The target is a methyltransferase.

Target sequence: MRIIGGRLKGIRFNAPESLPVRPTTDMAKEALFNILYNTYDFENCNVLDLFCGTGNISIEFASRGIKQVTAVDKHSGCVYWVKSIIEKHKLQEIEVQKADVFKFLEQPQQAYQIIFADPPYNIPGIPLIPGLVMKNNLLTDNGLLIVEHPSLLKLNDQPGYTETRRYGNSSFSFFEKTH

Starting binder sequence: SKLTEEEKEYRSEKINSLFDKFEELAKQGDPSALKEFEKEFMEVFAQNFDDQEFYEFVKRLFDKTLKKLEQ

Modelled complex:
Amino acid sequence: MRIIGGRLKGIRFNAPESLPVRPTTDMAKEALFNILYNTYDFENCNVLDLFCGTGNISIEFASRGIKQVTAVDKHSGCVYWVKSIIEKHKLQEIEVQKADVFKFLEQPQQAYQIIFADPPYNIPGIPLIPGLVMKNNLLTDNGLLIVEHPSLLKLNDQPGYTETRRYGNSSFSFFEKTH
Amino acid sequence: SKLTEEEKEYRSEKINSLFDKFEELAKQGDPSALKEFEKEFMEVFAQNFDDQEFYEFVKRLFDKTLKKLEQ
């Protein structure tokens, strides 16, 4: 994966093939960060990166001056890979945790301005993520949840839904705090 | 060369189990068991990984953990 913007722009992190992650395309990542950077003051944002994999999104946030990233994945290989990148590049903005995301969302914790989730496409629980985020009050009042999912899966009936943007076989669906 | 989906799944499970066992042994606090496991870990890890910097990070991880347990 390649960092598109910020202080690490142009650096490539070649995650080992034995780690179980689907790479987000450079085009899709650029489109996502154009939306987020124009909407939020990153220096004042706490981000939650769910199913962080090898850290593609978390590292991009850190490179662009995010206040803090909490990165969560259940795969130990991914977690230790991200720790190695944090150490090498002194990415103090990122705290990576090994946890089951669905259990993590149930725990008492802070609210976030941005929550990103890139779940494995084969899990049945993708549609549950918006409801868990809203039920547990994990978004600030102007917070945004983004879920990356297969384009054939429709999430428009889930709490807080606002829109979907399609990038081929993958889509980003957007959710805001319910009132 | 490209790995098959079965080969990717096998390697992923191996790597996950190696790190899970590292965490289990570190929690148990037995430096002799962890030292013995390090030999096995690095041998299997080298067969399944080709990233030298990550390999060296893992070696430092074992060294730091052992040093902490032996204090």

Every structure here, and every gain, loss or tie, is a computational estimate rather than a measurement.

Problem. The binder's Phe54, in helix 3, packs against the target's Tyr80, Trp81 and Ser84. How does Phe54→Met affect recognition of the target?

Solution. Predicted recognition is essentially the same. The pose shifts, and Met54 lies against the target's Pro16, Ser18 and Leu19 instead. New contacts seem to offset lost ones, and the starting design stays.

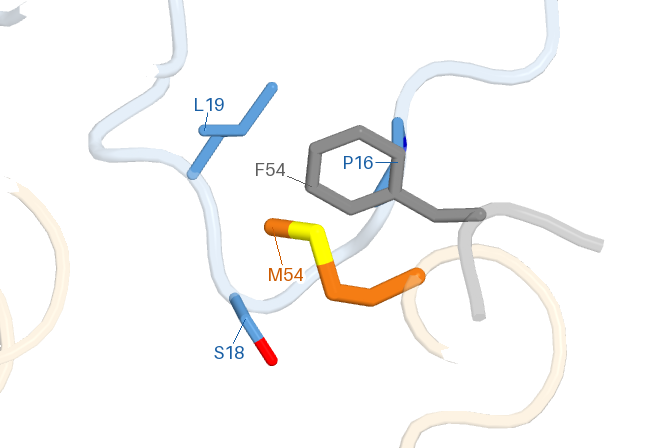
Phe54→Met by the target's Pro16, Ser18 and Leu19, with the old binder laid onto the new pose; old side chains are gray, new ones orange and target residues blue. Only one of the repeated predictions is pictured each time, with dashes for its possible hydrogen bonds; the text counts only contacts that most of the models share.

Problem. In helix 1, the binder's Asp20 hydrogen-bonds to the target's Ser76 and forms a salt bridge with its Lys98. Characterise the effect of Asp20→Gln on binding.

Solution. Very unfavourable: predicted binding suffers badly, and no reliable pose emerges. Glutamine is longer and uncharged, so it probably cannot reproduce aspartate's pairing. The swap is dropped.

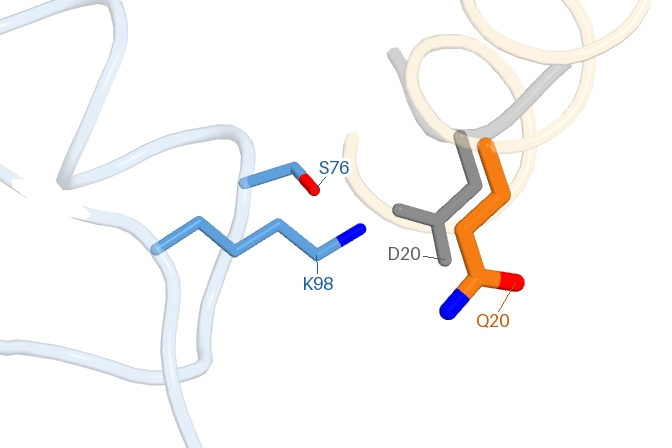
Asp20→Gln, laid onto the earlier pose, by the target's Ser76 and Lys98.

Problem. Next door, the binder's Phe19 rests on the target's Ser76, Gly77 and Tyr80. With Phe19→Asn, would the binder hold on more firmly?

Solution. No, far less firmly, by prediction, and the variant cannot be placed with confidence. A small polar amide is probably poor cover for the surface that glycine leaves exposed. Phe19 stays.

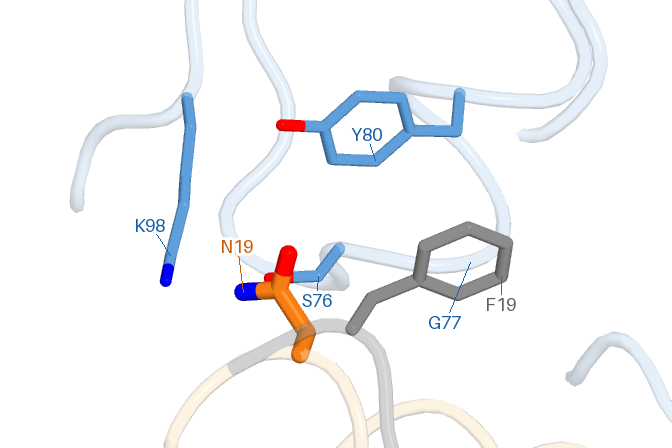
Phe19→Asn, laid onto the earlier pose, by the target's Ser76, Gly77, Tyr80 and Lys98.

Problem. The binder's Leu3, in the opening loop, touches the target's Glu17, and its Arg11, in helix 1, touches Ser18. Evaluate Leu3→His with Arg11→Thr: better binder, worse binder, or equivalent?

Solution. Equivalent, as modelled. His3 makes no lasting contact, Thr11 still reaches Ser18, and the binder's Lys64 loses its salt bridge to the target's Glu87. This edge of the interface appears tolerant, but neither swap is kept.

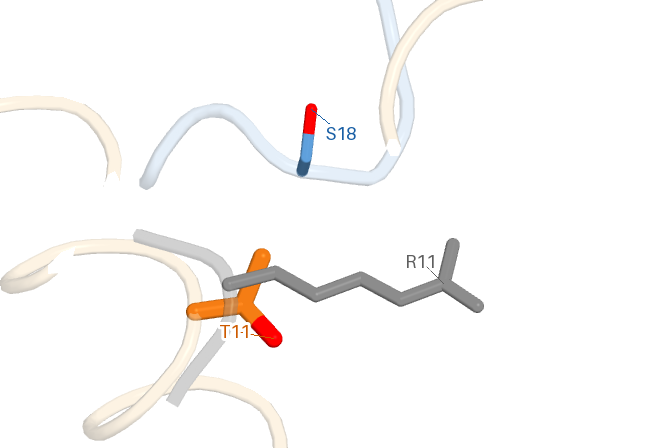
Arg11→Thr beside the target's Ser18.

Problem. The binder's Phe19 covers the target's Ser76, Gly77 and Tyr80. Its Glu23, in helix 1, packs against and hydrogen-bonds to Tyr80 and pairs with Lys98, while its Glu53, in helix 3, pairs with Lys88. Predict the consequence of Phe19→His, Glu23→Asp and Glu53→Gln together for target engagement.

Solution. Much weaker engagement is expected, with no dependable pose. Another polar residue at position 19 is a plausible cause, but simultaneous swaps cannot be judged separately. The starting design remains the best design so far.

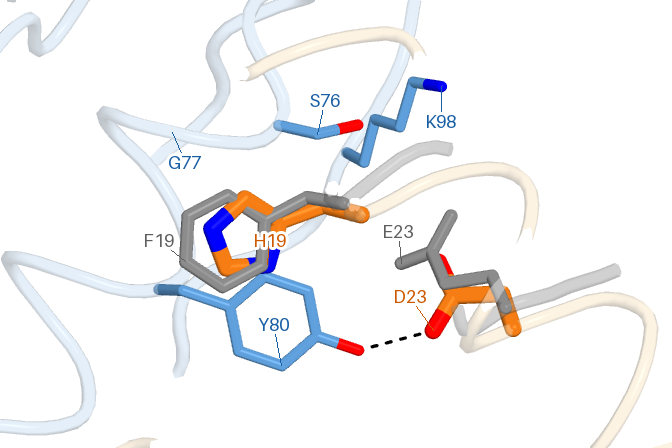
Phe19→His and Glu23→Asp with the target's Ser76, Gly77, Tyr80 and Lys98.

Problem. The binder's Phe57, in helix 3, lies against the target's Lys83, Ser84 and Glu87. With Phe57→Tyr, is binding tightened or loosened?

Solution. Tightened, by the look of the prediction. Tyr57 keeps the same neighbours, and the binder's Phe54 now also reaches the target's Pro16. A hydroxyl may suit these polar surroundings, although no new hydrogen bond appears to explain the gain. This becomes the best design so far.

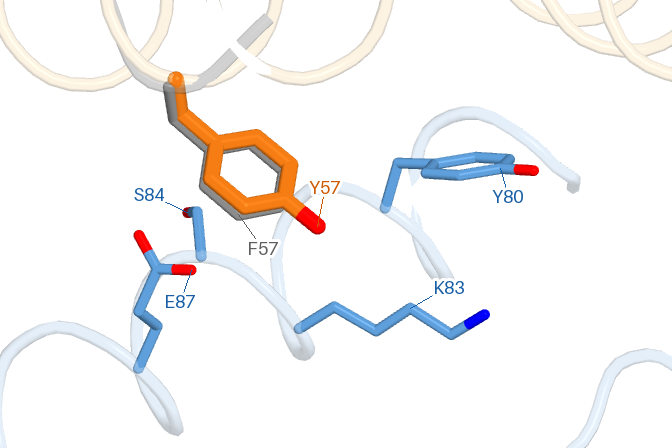
Phe57→Tyr among the target's Tyr80, Lys83, Ser84 and Glu87.

Problem. The binder's Phe54 now touches the target's Pro16, Tyr80, Trp81 and Ser84. What does Phe54→Ala do to recognition?

Solution. Predicted recognition suffers greatly, and no convincing pose is found. Since methionine was tolerated, the position seems to need hydrophobic bulk, which a methyl group cannot supply. Phe54 is retained.

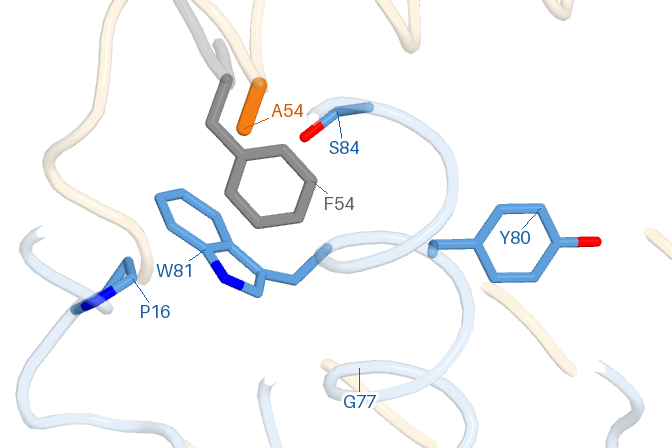
Phe54→Ala with the target's Pro16, Gly77, Tyr80, Trp81 and Ser84.

Problem. Return to the binder's Phe19, on the target's Ser76, Gly77 and Tyr80. Characterise the effect of Phe19→Tyr.

Solution. Strongly unfavourable in the model, which settles on no trustworthy pose. The hydroxyl that helped at position 57 may here be crowded, or buried without a partner. Together with asparagine and histidine, this suggests a site that dislikes polar groups. The swap is discarded.

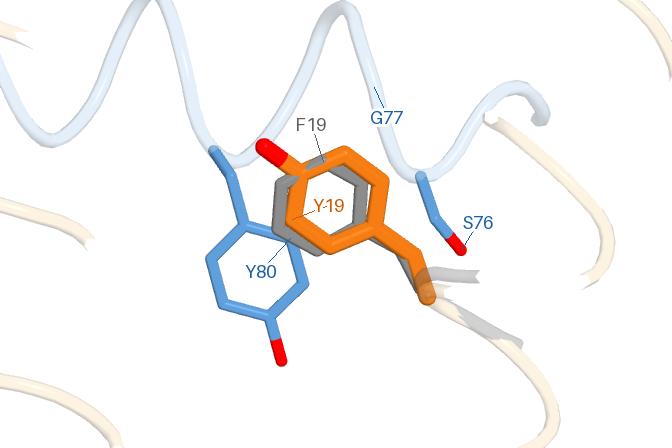
Phe19→Tyr by the target's Ser76, Gly77 and Tyr80.

Problem. The binder's Glu23 packs against and hydrogen-bonds to the target's Tyr80, and forms a salt bridge with Lys98. Would Glu23→Asp alone give a firmer hold?

Solution. Yes, a firmer hold is predicted. Asp23 keeps its packing and hydrogen bond with Tyr80 but gives up the salt bridge. The shorter side chain may pay less for being held still, though the contacts alone do not explain the gain. This swap is therefore unlikely to have caused the earlier triple variant's collapse, and it is carried forward.

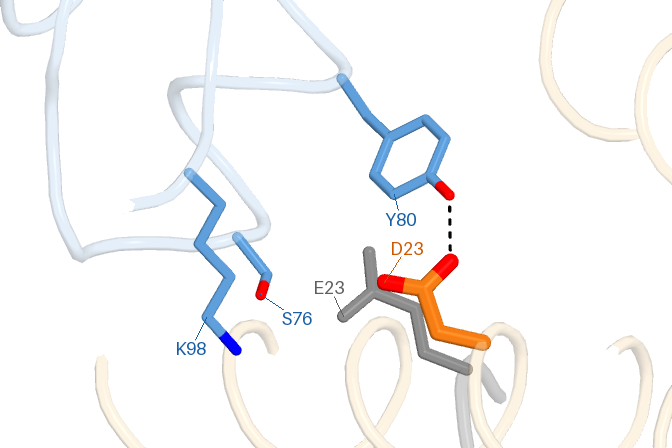
Glu23→Asp near the target's Ser76, Tyr80 and Lys98.

Problem. The binder's Asn16, in helix 1, packs on the target's His75 and hydrogen-bonds to Ser76, including its backbone. Evaluate Asn16→Asp: better, worse, or equivalent?

Solution. A better binder, by prediction. Asp16 hydrogen-bonds to His75 and the backbone of Gly77, and its own backbone bonds to Ser76, while the binder's Ser12 lets go of His75. A carboxylate suits the exposed backbone NH groups and partial positive charge at the start of a helix, which probably explains the gain. Asp16 joins the best design so far.

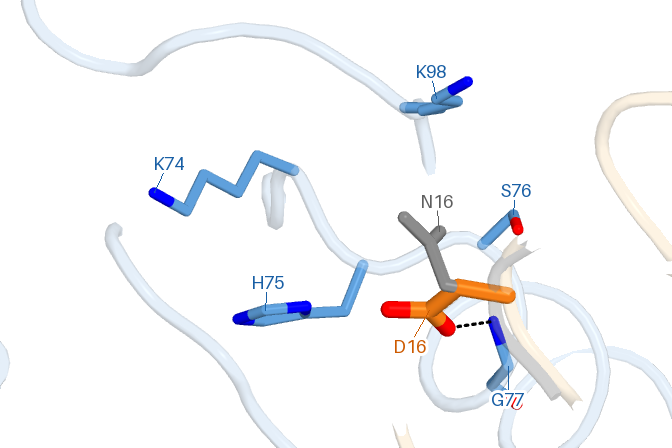
Asn16→Asp with the target's Lys74, His75, Ser76, Gly77 and Lys98.

Problem. The binder's Ser12, in helix 1, only grazes the target's Ser18 and Pro20. Its Phe19 covers Ser76, Gly77 and Tyr80, and its loop residue Phe49 touches the target's Pro16, Ser18 and Leu19. Predict the consequence of Ser12→Arg, Phe19→Leu and Phe49→Met together.

Solution. Stronger engagement is expected. Arg12 lies along the target's Ser18, Leu19 and Pro20, bonding to the backbone of that leucine. The binder's new Leu19 keeps Ser76 and Tyr80 but misses Gly77, and Met49 touches Pro16 and Ser18. The binder's Lys8 and Asp50 also engage the target's Glu17, while the Lys64 salt bridge goes. A fuller grip on this target loop may be responsible, but no single swap can take the credit. All three are carried forward.

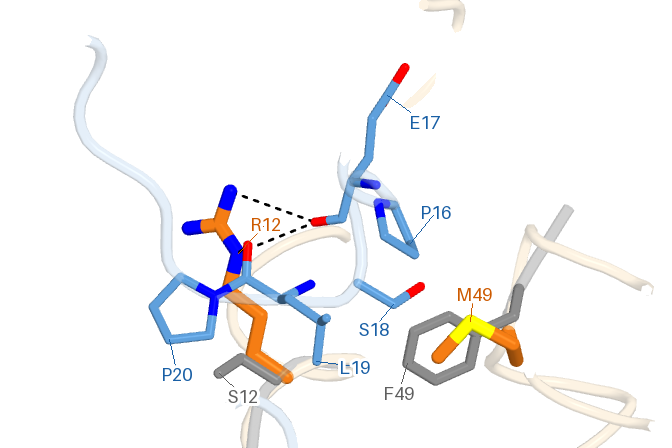
Ser12→Arg and Phe49→Met along the target's loop from Pro16 to Pro20.

Problem. The binder's Asp23 packs against and hydrogen-bonds to the target's Tyr80. Does Asp23→Gly tighten or loosen binding?

Solution. Loosened, according to the model. Gly23 hardly reaches Tyr80, and the salt bridge from the binder's Lys8 to the target's Glu17 disappears. Losing the side chain probably costs the hold on Tyr80, and glycine may also destabilise helix 1. Asp23 stays.

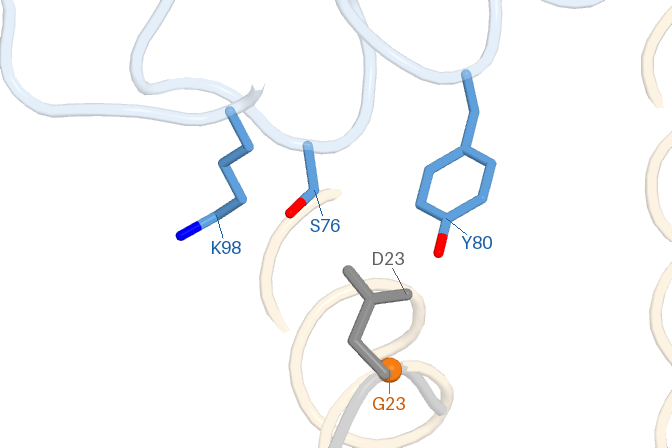
Asp23→Gly near the target's Ser76, Tyr80 and Lys98.

Problem. The binder's Arg12 lies along the target's Ser18, Leu19 and Pro20, and the binder's Leu19 touches Ser76 and Tyr80. How do Arg12→Ser and Leu19→Phe together affect recognition?

Solution. Predicted recognition improves. Ser12 makes a backbone-to-backbone hydrogen bond with Ser18, and Phe19 covers Gly77 again. The binder's Ile15 meets the target's Leu19 and the Lys64 salt bridge returns, although Lys8 and Asp50 lose their bonds to Glu17. This is now the best design so far. Only Met49 survives from the preceding triple swap, which suggests it was the useful part.

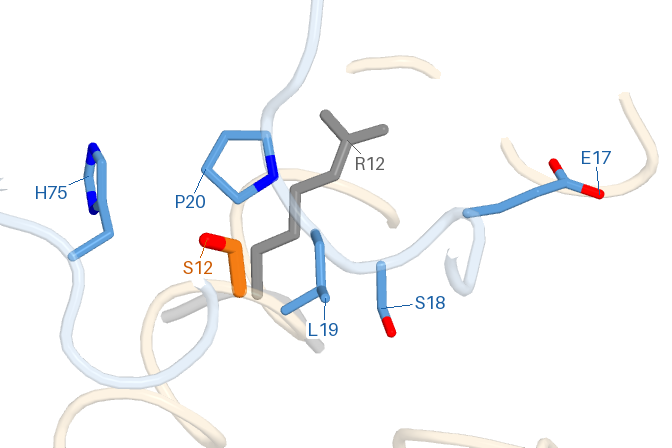
Arg12→Ser by the target's Glu17, Ser18, Leu19, Pro20 and His75.

Problem. The binder's Lys2, in the opening loop, brushes the target's Glu17. Its Glu53 pairs with Lys88, and its Phe54 packs on Tyr80, Trp81 and Ser84. Characterise the combined effect of Lys2→Tyr, Glu53→Ile and Phe54→Pro.

Solution. Very unfavourable for predicted binding. Tyr2 finds no stable partner, Ile53 trades the salt bridge for packing on Tyr80 and Trp81, and Pro54 merely skims Ser84. The binder's Asp50 also comes close to the like-charged Glu17. Proline lacks the bulk position 54 seems to need and can distort a helix, so it is the likeliest cause, though it is not isolated. None of these swaps is kept.

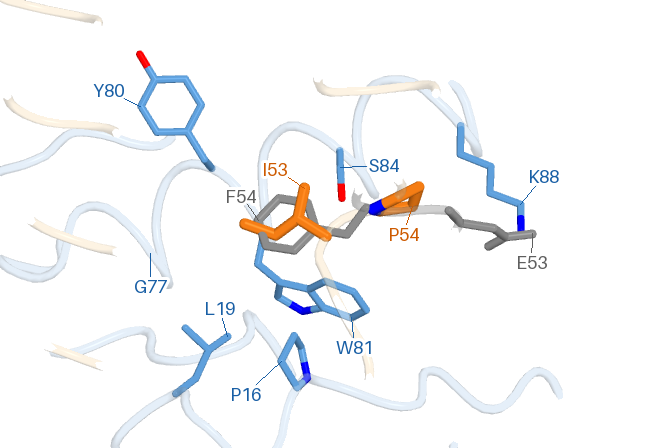
Phe54→Pro and Glu53→Ile with target residues including Tyr80, Trp81, Ser84 and Lys88.

Problem. The binder's Asp51, in the loop before helix 3, packs on the target's Trp81. Would Asp51→His make the binder hold more firmly?

Solution. No, about as firmly as before, in the model. His51 keeps Trp81, adds Pro16 and hydrogen-bonds to the backbone of the target's Asn14. At the rim, such a bond may only replace one to water. The best design so far is unchanged.

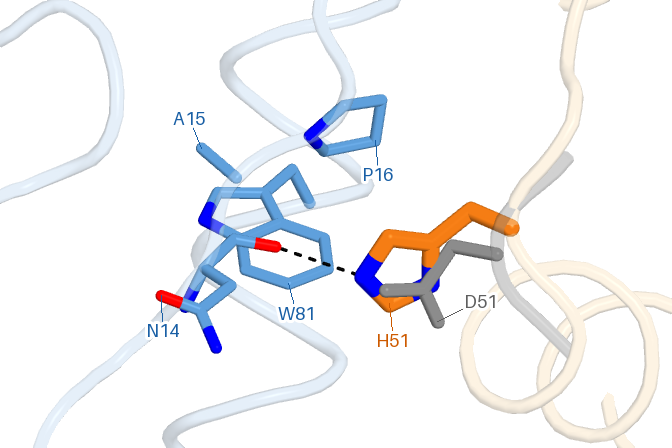
Asp51→His by the target's Asn14, Ala15, Pro16 and Trp81.

Problem. Take the binder's Asp51 again, against the target's Trp81. Evaluate Asp51→Asn: better, worse, or equivalent?

Solution. Equivalent, as computed. Asn51 reaches Pro16, Trp81 and the Asn14 backbone just as histidine did. The position seems to accept several polar side chains equally, and Asp51 stays.

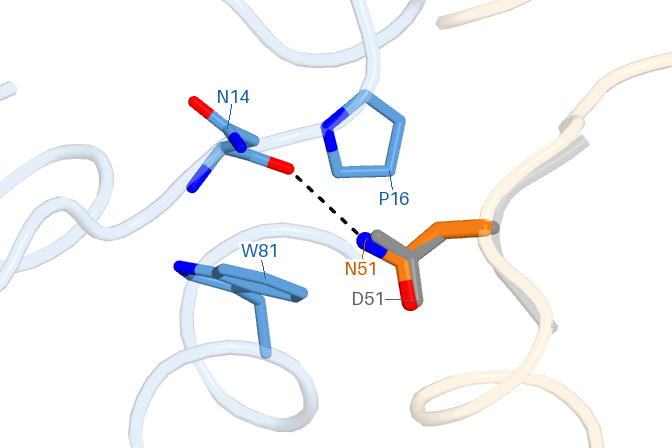
Asp51→Asn by the target's Asn14, Pro16 and Trp81.

The best design overall carries Asn16→Asp, Glu23→Asp, Phe49→Met and Phe57→Tyr. It is predicted to be far better than the starting design, with a confidently modelled interface.

Final binder sequence: SKLTEEEKEYRSEKIDSLFDKFDELAKQGDPSALKEFEKEFMEVFAQNMDDQEFYEYVKRLFDKTLKKLEQ

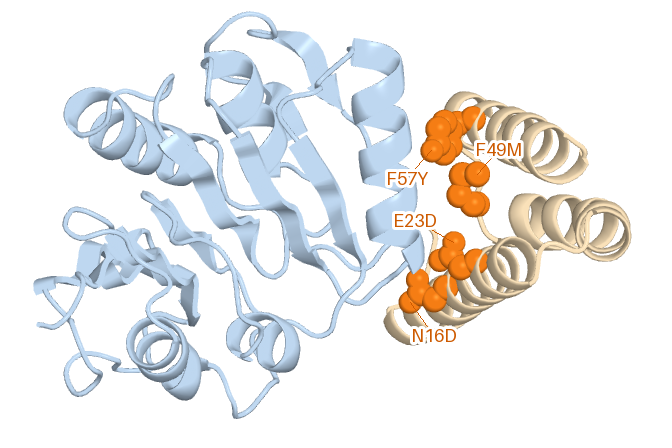
The whole final complex, with the target pale blue, the binder pale orange and side chains that differ from the start as orange spheres.

What does this target want from a binder? The predictions favour nonpolar cover for the target helix bearing Gly77, Tyr80 and Trp81, supplied by the binder's Phe19 and Phe54 and flanked by Phe22 and Leu61. Leucine at 19, in combination with other swaps, and methionine at 54 are tolerated.

Around that core they favour short acidic side chains on the binder: Asp16 for the target's His75 and the start of its helix, Asp20 for Ser76 and Lys98, and Asp23 for Tyr80. The binder's Tyr57 suits the polar stretch from Lys83 to Glu87, and its Met49 appears to suit Pro16. Binder positions 3, 11 and 51 look more forgiving.

The predictions argue against polar groups at binder position 19, even a single hydroxyl, and against glutamine at 20, glycine at 23, and alanine or probably proline at 54.